Interviewer: The target is the response regulatory domain of CitT from Halalkalibacterium halodurans: KVLIIEDDFRVAQIQEQMVNDHPYFHVISTCRTGGEALDYLSEKAAALDLILLDVYIPDVKGLELLWAIREKFRDVDIMMVTAAKEVDTVQEALRGGIIDYLLKPVQKEVLHQRLDAYV

The starting minibinder is: QRRLKFNRPLFLSFLVPDGGEQRPFTGRRIIKTEEEGDALVKAFIAVVRAYEENPDLTIDEAKELFDERYEELIEEANQ

Structure prediction before any mutation:
């Protein structure tokens, strides 16, 4: 079960279709802001296996959302899907315990390859 | 104390030009230390930057750059 955190509705829809085309993964919700994501996680984190997280979310500076998630919801895995390509940003995400860092745009085949490795 | 997940290679990816098509370039290594993680990220981003400056860079050249940069950074970290 997958949560998408992405502020751009069109990008989120594309990611949702890619995930839902995979036989073993399904998107159960999409959040457009950090506050919305944290509210969802406070209620539903135990139901989730994976988060697709963008760095550039309007109400969050840098990787503050990643660290907030890690502080409170340590059992869920995080895959970064983002346009952010600064060394410091990627290094900080890695230290936050992500499993993958995929620079946008992402091909469905790459996403599925990574989802297969997760299983 | 561990900050990174073991038993799974870290996977970083971006799309590069390949004959008018897009194809993934993947930076991956099994990471056991923070220094290895830092080197992996720096080597991966070096390839990203190289393609920004030269979109005609070949995949083989990108792999050589990645491997060379990664090994250089690991040697520097080992004093």
């Amino acid at each position: 079960k997958v949560l998408i955190i992405e502020d751009d509705f069109r990008v989120a829809q594309i990611q949702e279709q890619m995930v839902n085309d995979h036989p073993y993964f399904h998107v159960i919700s999409t959040c457009r802001t950090g506050g919305e994501a944290l509210d969802y996680l406070s209620e539903k984190a135990a139901a989730l296996d994976l988060i697709l997280l963008d760095v550039y979310i309007p109400d969050v500076k840098g990787l503050e959302l990643l660290w907030a998630i890690r502080e409170k919801f340590r059992d869920v895995d995080i895959m970064m899907v983002t346009a952010a390509k600064e060394v410091d940003t990627v290094q900080e995400a890695l230290r936050g315990g992500i499993i993958d860092y995929l620079l946008k745009p992402v091909q469905k085949e790459v996403l599925h390859q990574r989802l297969d490795a997760y299983v | 104390q561990r900050r990174l997940k073991f038993n799974r290679p870290l996977f970083l990816s971006f799309l590069v030009p390949d004959g008018g098509e897009q194809r993934p370039f993947t930076g991956r290594r099994i990471i056991k230390t923070e220094e290895e993680g830092d080197a992996l990220v720096k080597a991966f981003i070096a390839v990203v930057r190289a393609y920004e400056e030269n979109p005609d860079l070949t995949i083989d050249e990108a792999k050589e750059l990645f491997d060379e940069r990664y090994e250089e950074l690991i040697e520097e970290a080992n004093q």

Where do they meet?

Designer: The binder's first strand pairs with the target's strand at Tyr101 and Leu103. A binder helix lies against the target's Val87, Val90 and Gln91, with salt bridges to Lys85 and Arg95 on either side. All structures and outcomes here come from computation, not measurement.

Interviewer: What does R49W do?

Designer: Predicted affinity is essentially unchanged. The binder's Arg49 sits in the helix near the target's Lys85, another positive charge. Tryptophan removes that pairing but only grazes the lysine, while other contacts come and go. Arginine stays.

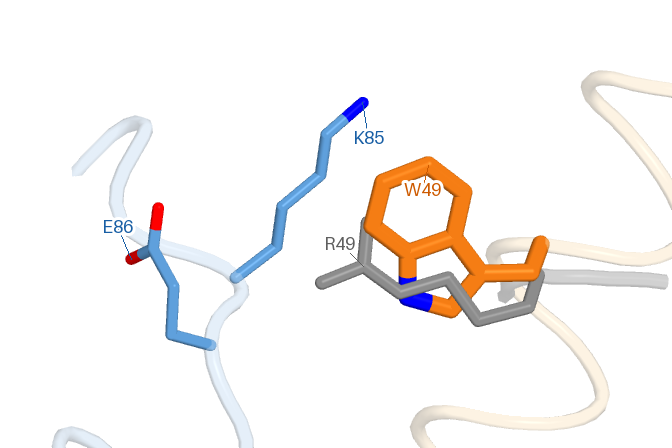
R49W beside the target's Lys85 and Glu86, with the old side chain gray, the new one orange and target residues blue. Dashes in these pictures mark polar contacts in a single prediction; some don't hold up in repeat predictions, and the text doesn't count them.

Interviewer: And R3P with R49H?

Designer: The variant scores level with the start and is not kept. Arg3, in the binder's opening loop, only brushes the target's Trp67, Arg95 and Gly97. Neither the proline nor the histidine makes a lasting contact, so the arginines appear to contribute little.

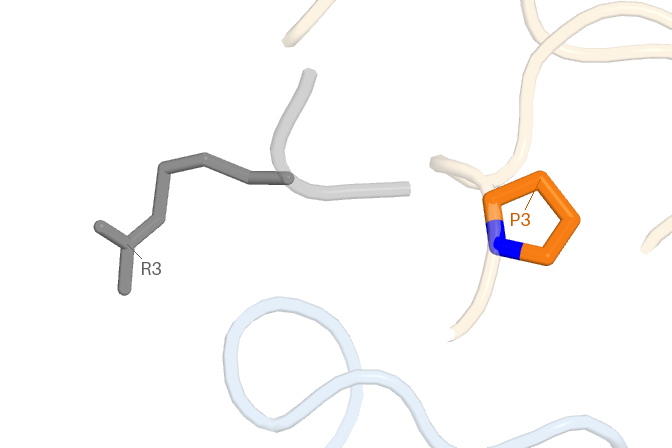
R3P, with the old binder laid onto the new pose and no target residue close enough to draw.

Interviewer: How about F14W with R49A?

Designer: A large predicted loss, with no reliable pose. The binder's Phe14 normally rests on the target's Leu103. Since position 49 tolerates other substitutions, I suspect tryptophan is too bulky for this strand position, but the pair cannot be separated.

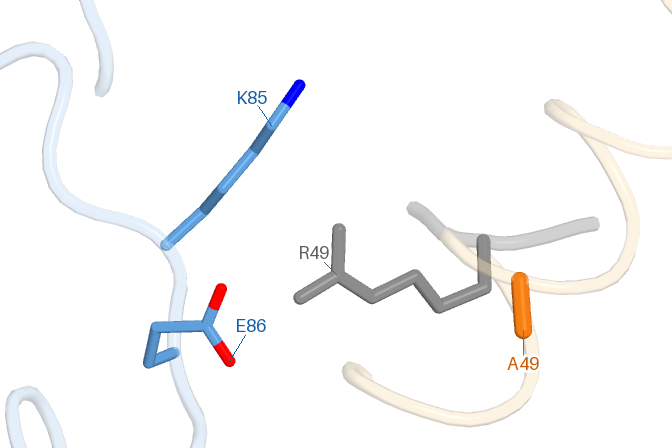
R49A near the target's Lys85 and Glu86, with the variant laid onto the earlier pose.

Interviewer: What happens with R3F?

Designer: Predicted affinity increases sharply, making this the best design so far. Where arginine hardly touches, phenylalanine packs against the target's Trp67, Arg70 and Gly96, and its backbone hydrogen-bonds to that of Arg95. An uncharged ring probably suits this patch because it can lie against both tryptophan and arginine.

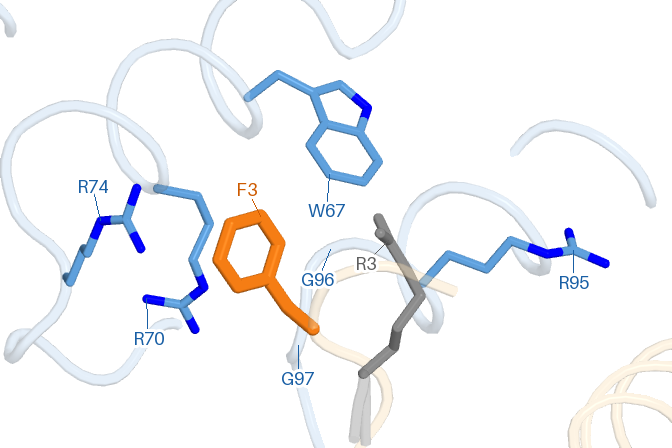
R3F with the target's Trp67, Arg70, Arg74, Arg95, Gly96 and Gly97.

Interviewer: What about S13A on that design?

Designer: It scores far below, and its placement becomes uncertain. The binder's Ser13 makes backbone hydrogen bonds with the target's Tyr101 and Leu103. Alanine could make those too, so the contacts don't explain the result.

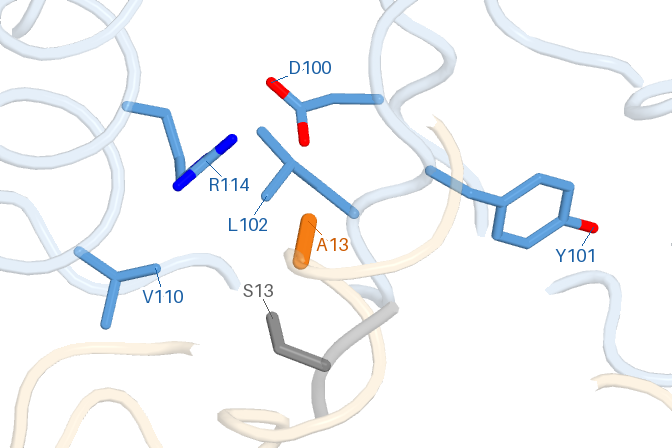
S13A with the target's Asp100, Tyr101, Leu102, Val110 and Arg114.

Interviewer: And F11S, in the same strand?

Designer: No clear predicted change, so it isn't adopted. The binder's Phe11 packs against the target's Leu102, Val110 and Arg114, with backbone bonds to Ile99 and Tyr101. Serine retains only the Tyr101 bond and adds a hydrogen bond to Arg114, which may offset the lost packing.

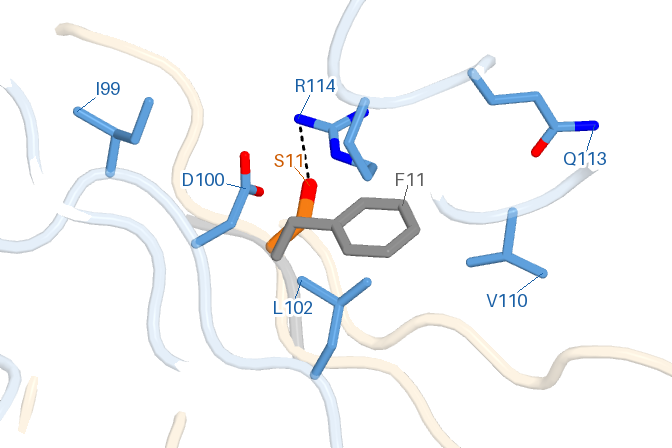
F11S with the target's Ile99, Asp100, Leu102, Val110, Gln113 and Arg114.

Interviewer: How does R23E fare?

Designer: Predicted affinity decreases steeply, and no dependable pose emerges. Arg23, in the binder's second strand, scarcely reaches the target's Gln107. Reversing its charge might disturb the binder itself, but the interface offers no explanation.

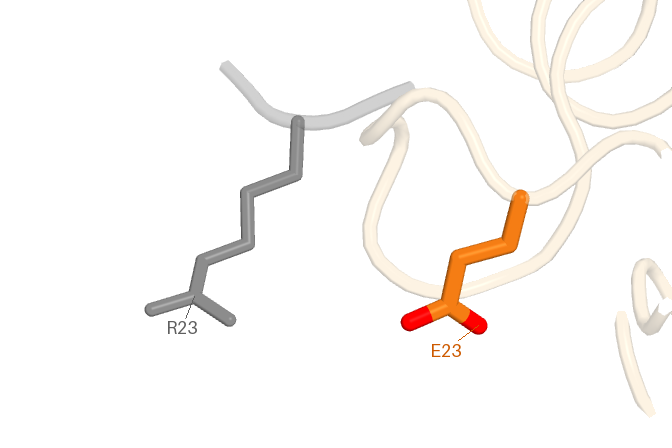
R23E, with the variant laid onto the earlier pose and no target residue close enough to draw.

Interviewer: What does F11Y give?

Designer: A large predicted gain, and it becomes the best design so far. Tyrosine preserves both backbone bonds and the packing against the target's Arg114, though not against Leu102 or Val110. Given the serine result, a ring with a polar tip may suit the arginine's surroundings, but no new contact accounts for the gain.

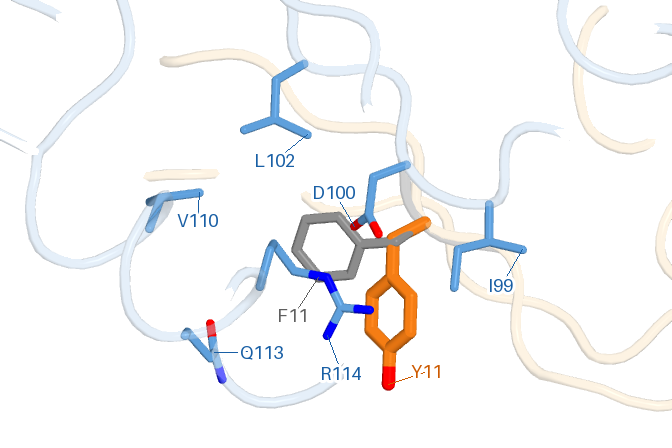
F11Y with the target's Ile99, Asp100, Leu102, Val110, Gln113 and Arg114.

Interviewer: And L10A with D38L?

Designer: That variant scores far below the best design so far. In the binder's strand, alanine largely gives up Leu10's packing against the target's Leu94 and Ile99. In the helix, leucine still touches the target's Gln91 but forfeits Asp38's hydrogen bond to it and salt bridge to Arg95. The binder's Phe3 also loses much of its packing. Either substitution could be responsible.

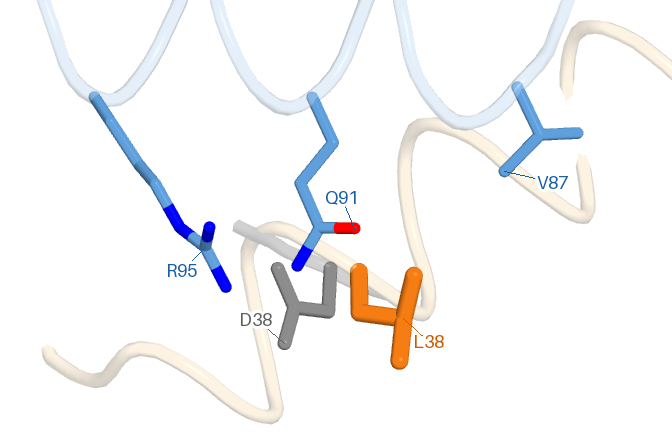
D38L with the target's Val87, Gln91 and Arg95.

Interviewer: What about T33S?

Designer: Predicted affinity holds steady. Neither residue at this binder loop position makes sustained contact with the target, so removing a methyl group probably matters little. Threonine stays.

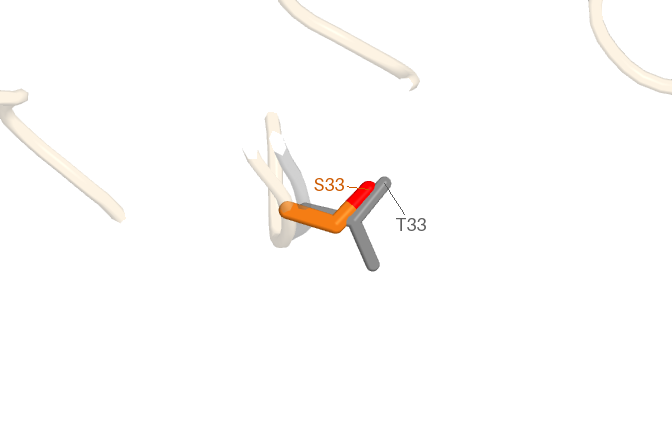
T33S, with no target residue close enough to draw.

Interviewer: And L4D?

Designer: The predicted loss is large. The binder's Leu4 lies against the target's Leu94 and Arg95, with a backbone bond to the latter. Aspartate holds none of this, and neighboring Phe3 loses the target's Arg70 and Arg74. A short, charged side chain seems unable to hold the loop on this partly greasy surface.

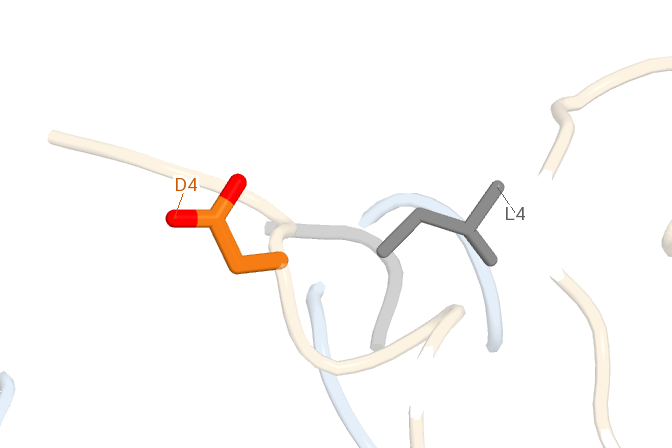
L4D, with the old binder laid onto the new pose and no target residue close enough to draw.

Interviewer: Where does Q22E land?

Designer: It scores about the same and is left out. Glutamine and glutamate in the binder's second strand both hydrogen-bond to the target's Gln107 through the backbone, which may explain the tolerance. The binder's Phe3 loses touch with the target's Arg74 at no evident cost.

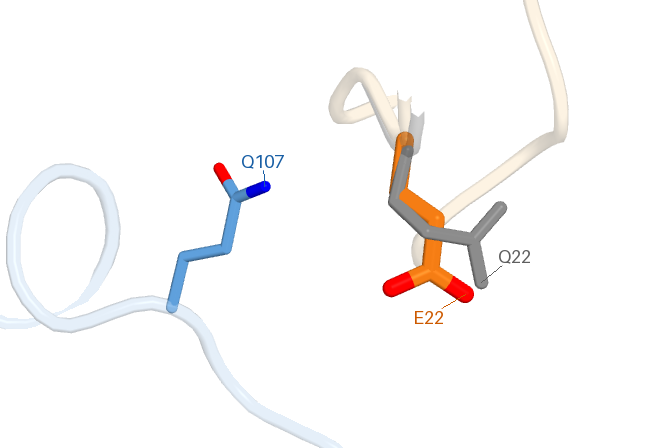
Q22E with the target's Gln107.

Interviewer: How about F44Q?

Designer: Predicted affinity decreases greatly, leaving no trustworthy pose. Phe44 reaches from the binder's helix to the target's Leu103, which the binder's Phe14 also touches. Polar glutamine probably breaks up that hydrophobic cluster.

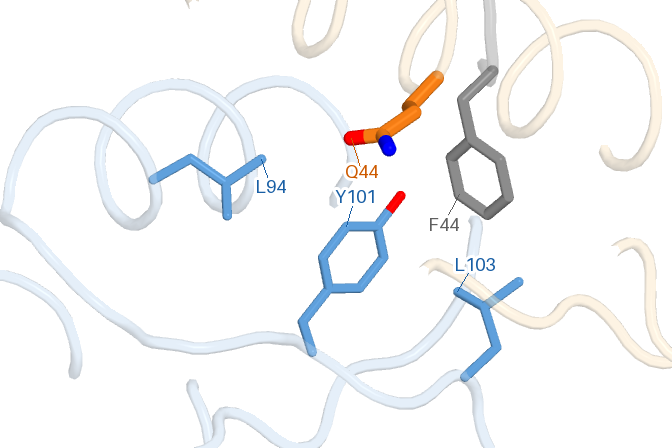
F44Q with the target's Leu94, Tyr101 and Leu103.

Interviewer: What of E35D, V41A and K42E together?

Designer: They bring a predicted gain, and all three carry forward. Along the binder's helix, position 35 stays clear of the target. Ala41 keeps the target's Val90 and Gln91 but drops valine's contacts with Val87 and Leu94, while Glu42 packs against Val87, which lysine only skims. The binder's Ile45 gains the target's Val90, although Leu10 loses Leu94 and Glu34 loses its salt bridge to Arg95. The helix may settle differently, but no single substitution can be credited.

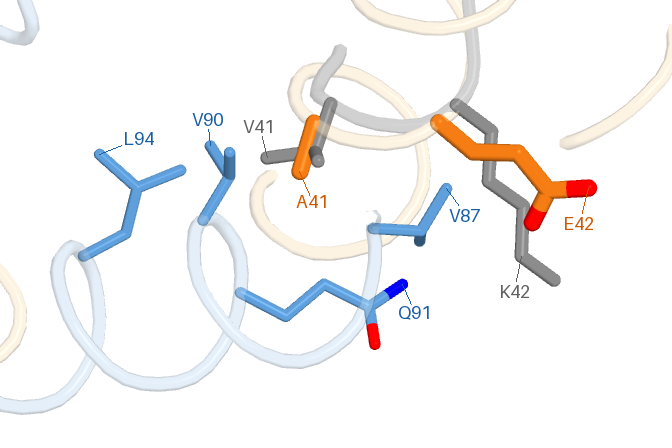
V41A and K42E with the target's Val87, Val90, Gln91 and Leu94.

Interviewer: And L4I with G37L?

Designer: This scores above the best design so far and replaces it. Gly37 in the binder's helix hardly meets the target's Leu94, whereas leucine packs against Gln91, Leu94 and Arg95. The binder's Glu34 also regains its salt bridge. Ile4 retains packing against the target's Arg95 but loses Leu94 and the backbone bond. Filling the space beside glycine is a plausible cause, though neither substitution appears alone.

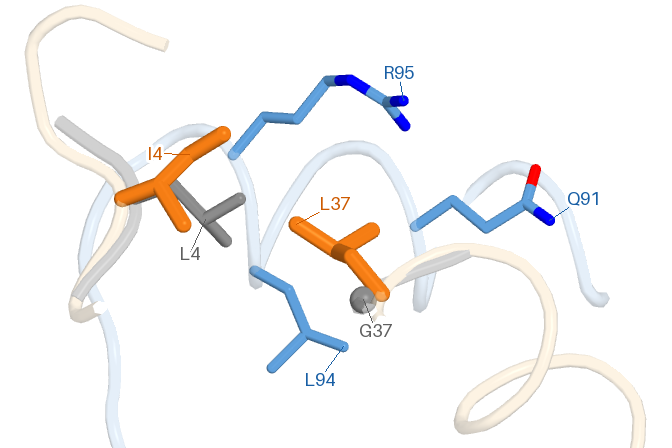
L4I and G37L with the target's Gln91, Leu94 and Arg95.

Interviewer: What does F3Q do?

Designer: It produces a large predicted loss. The binder's Phe3 covers the target's Trp67, Arg70, Arg74 and Gly96, and glutamine holds on to none of them. As with arginine and proline, the missing aromatic face is the likely reason.

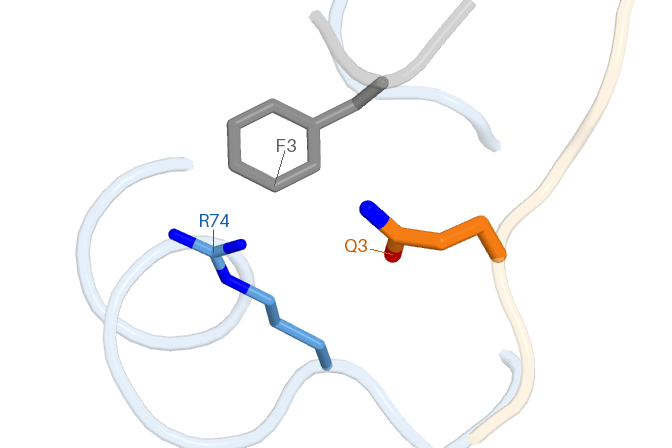
F3Q near the target's Arg74, with the old binder laid onto the new pose.

Interviewer: And L37I?

Designer: Predicted affinity decreases markedly. Isoleucine still meets the target's Leu94 and Arg95 but loses leucine's contact with Gln91. It branches closer to the backbone, which may spoil the fit and generally suits a helix less well.

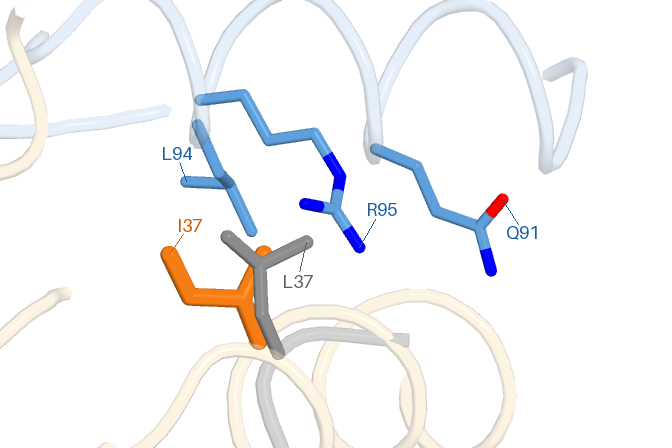
L37I with the target's Gln91, Leu94 and Arg95.

Interviewer: Which design is best overall?

Designer: The one carrying R3F, L4I, F11Y, E35D, G37L, V41A and K42E. It scores far above the start, with a confidently predicted interface: QRFIKFNRPLYLSFLVPDGGEQRPFTGRRIIKTEDELDALAEAFIAVVRAYEENPDLTIDEAKELFDERYEELIEEANQ

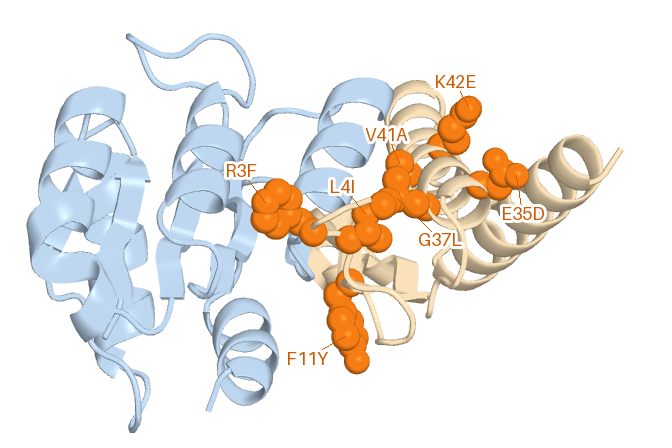
The final complex, with the target pale blue, the binder pale orange and side chains that differ from the start as orange spheres.

Interviewer: What does this target want from a binder?

Designer: The predictions favor a strand paired with the target's Ile99, Tyr101 and Leu103, carrying tyrosine at binder position 11 and serine at 13. They favor an aromatic ring at 3 against the target's Trp67, Arg70 and Arg74, with a hydrophobic neighbor at 4. The binder's helix does best with leucine at 37 against the target's Gln91, Leu94 and Arg95, and phenylalanine at 44 against Leu103.

On weaker evidence, keep the binder's Leu10, Phe14 and Asp38, and take Asp35, Ala41 and Glu42 as a set. Positions 22, 33 and 49 look tolerant. The predictions argue against glutamine at 3 or 44, acidic residues at 4 or 23, alanine at 13 and isoleucine at 37.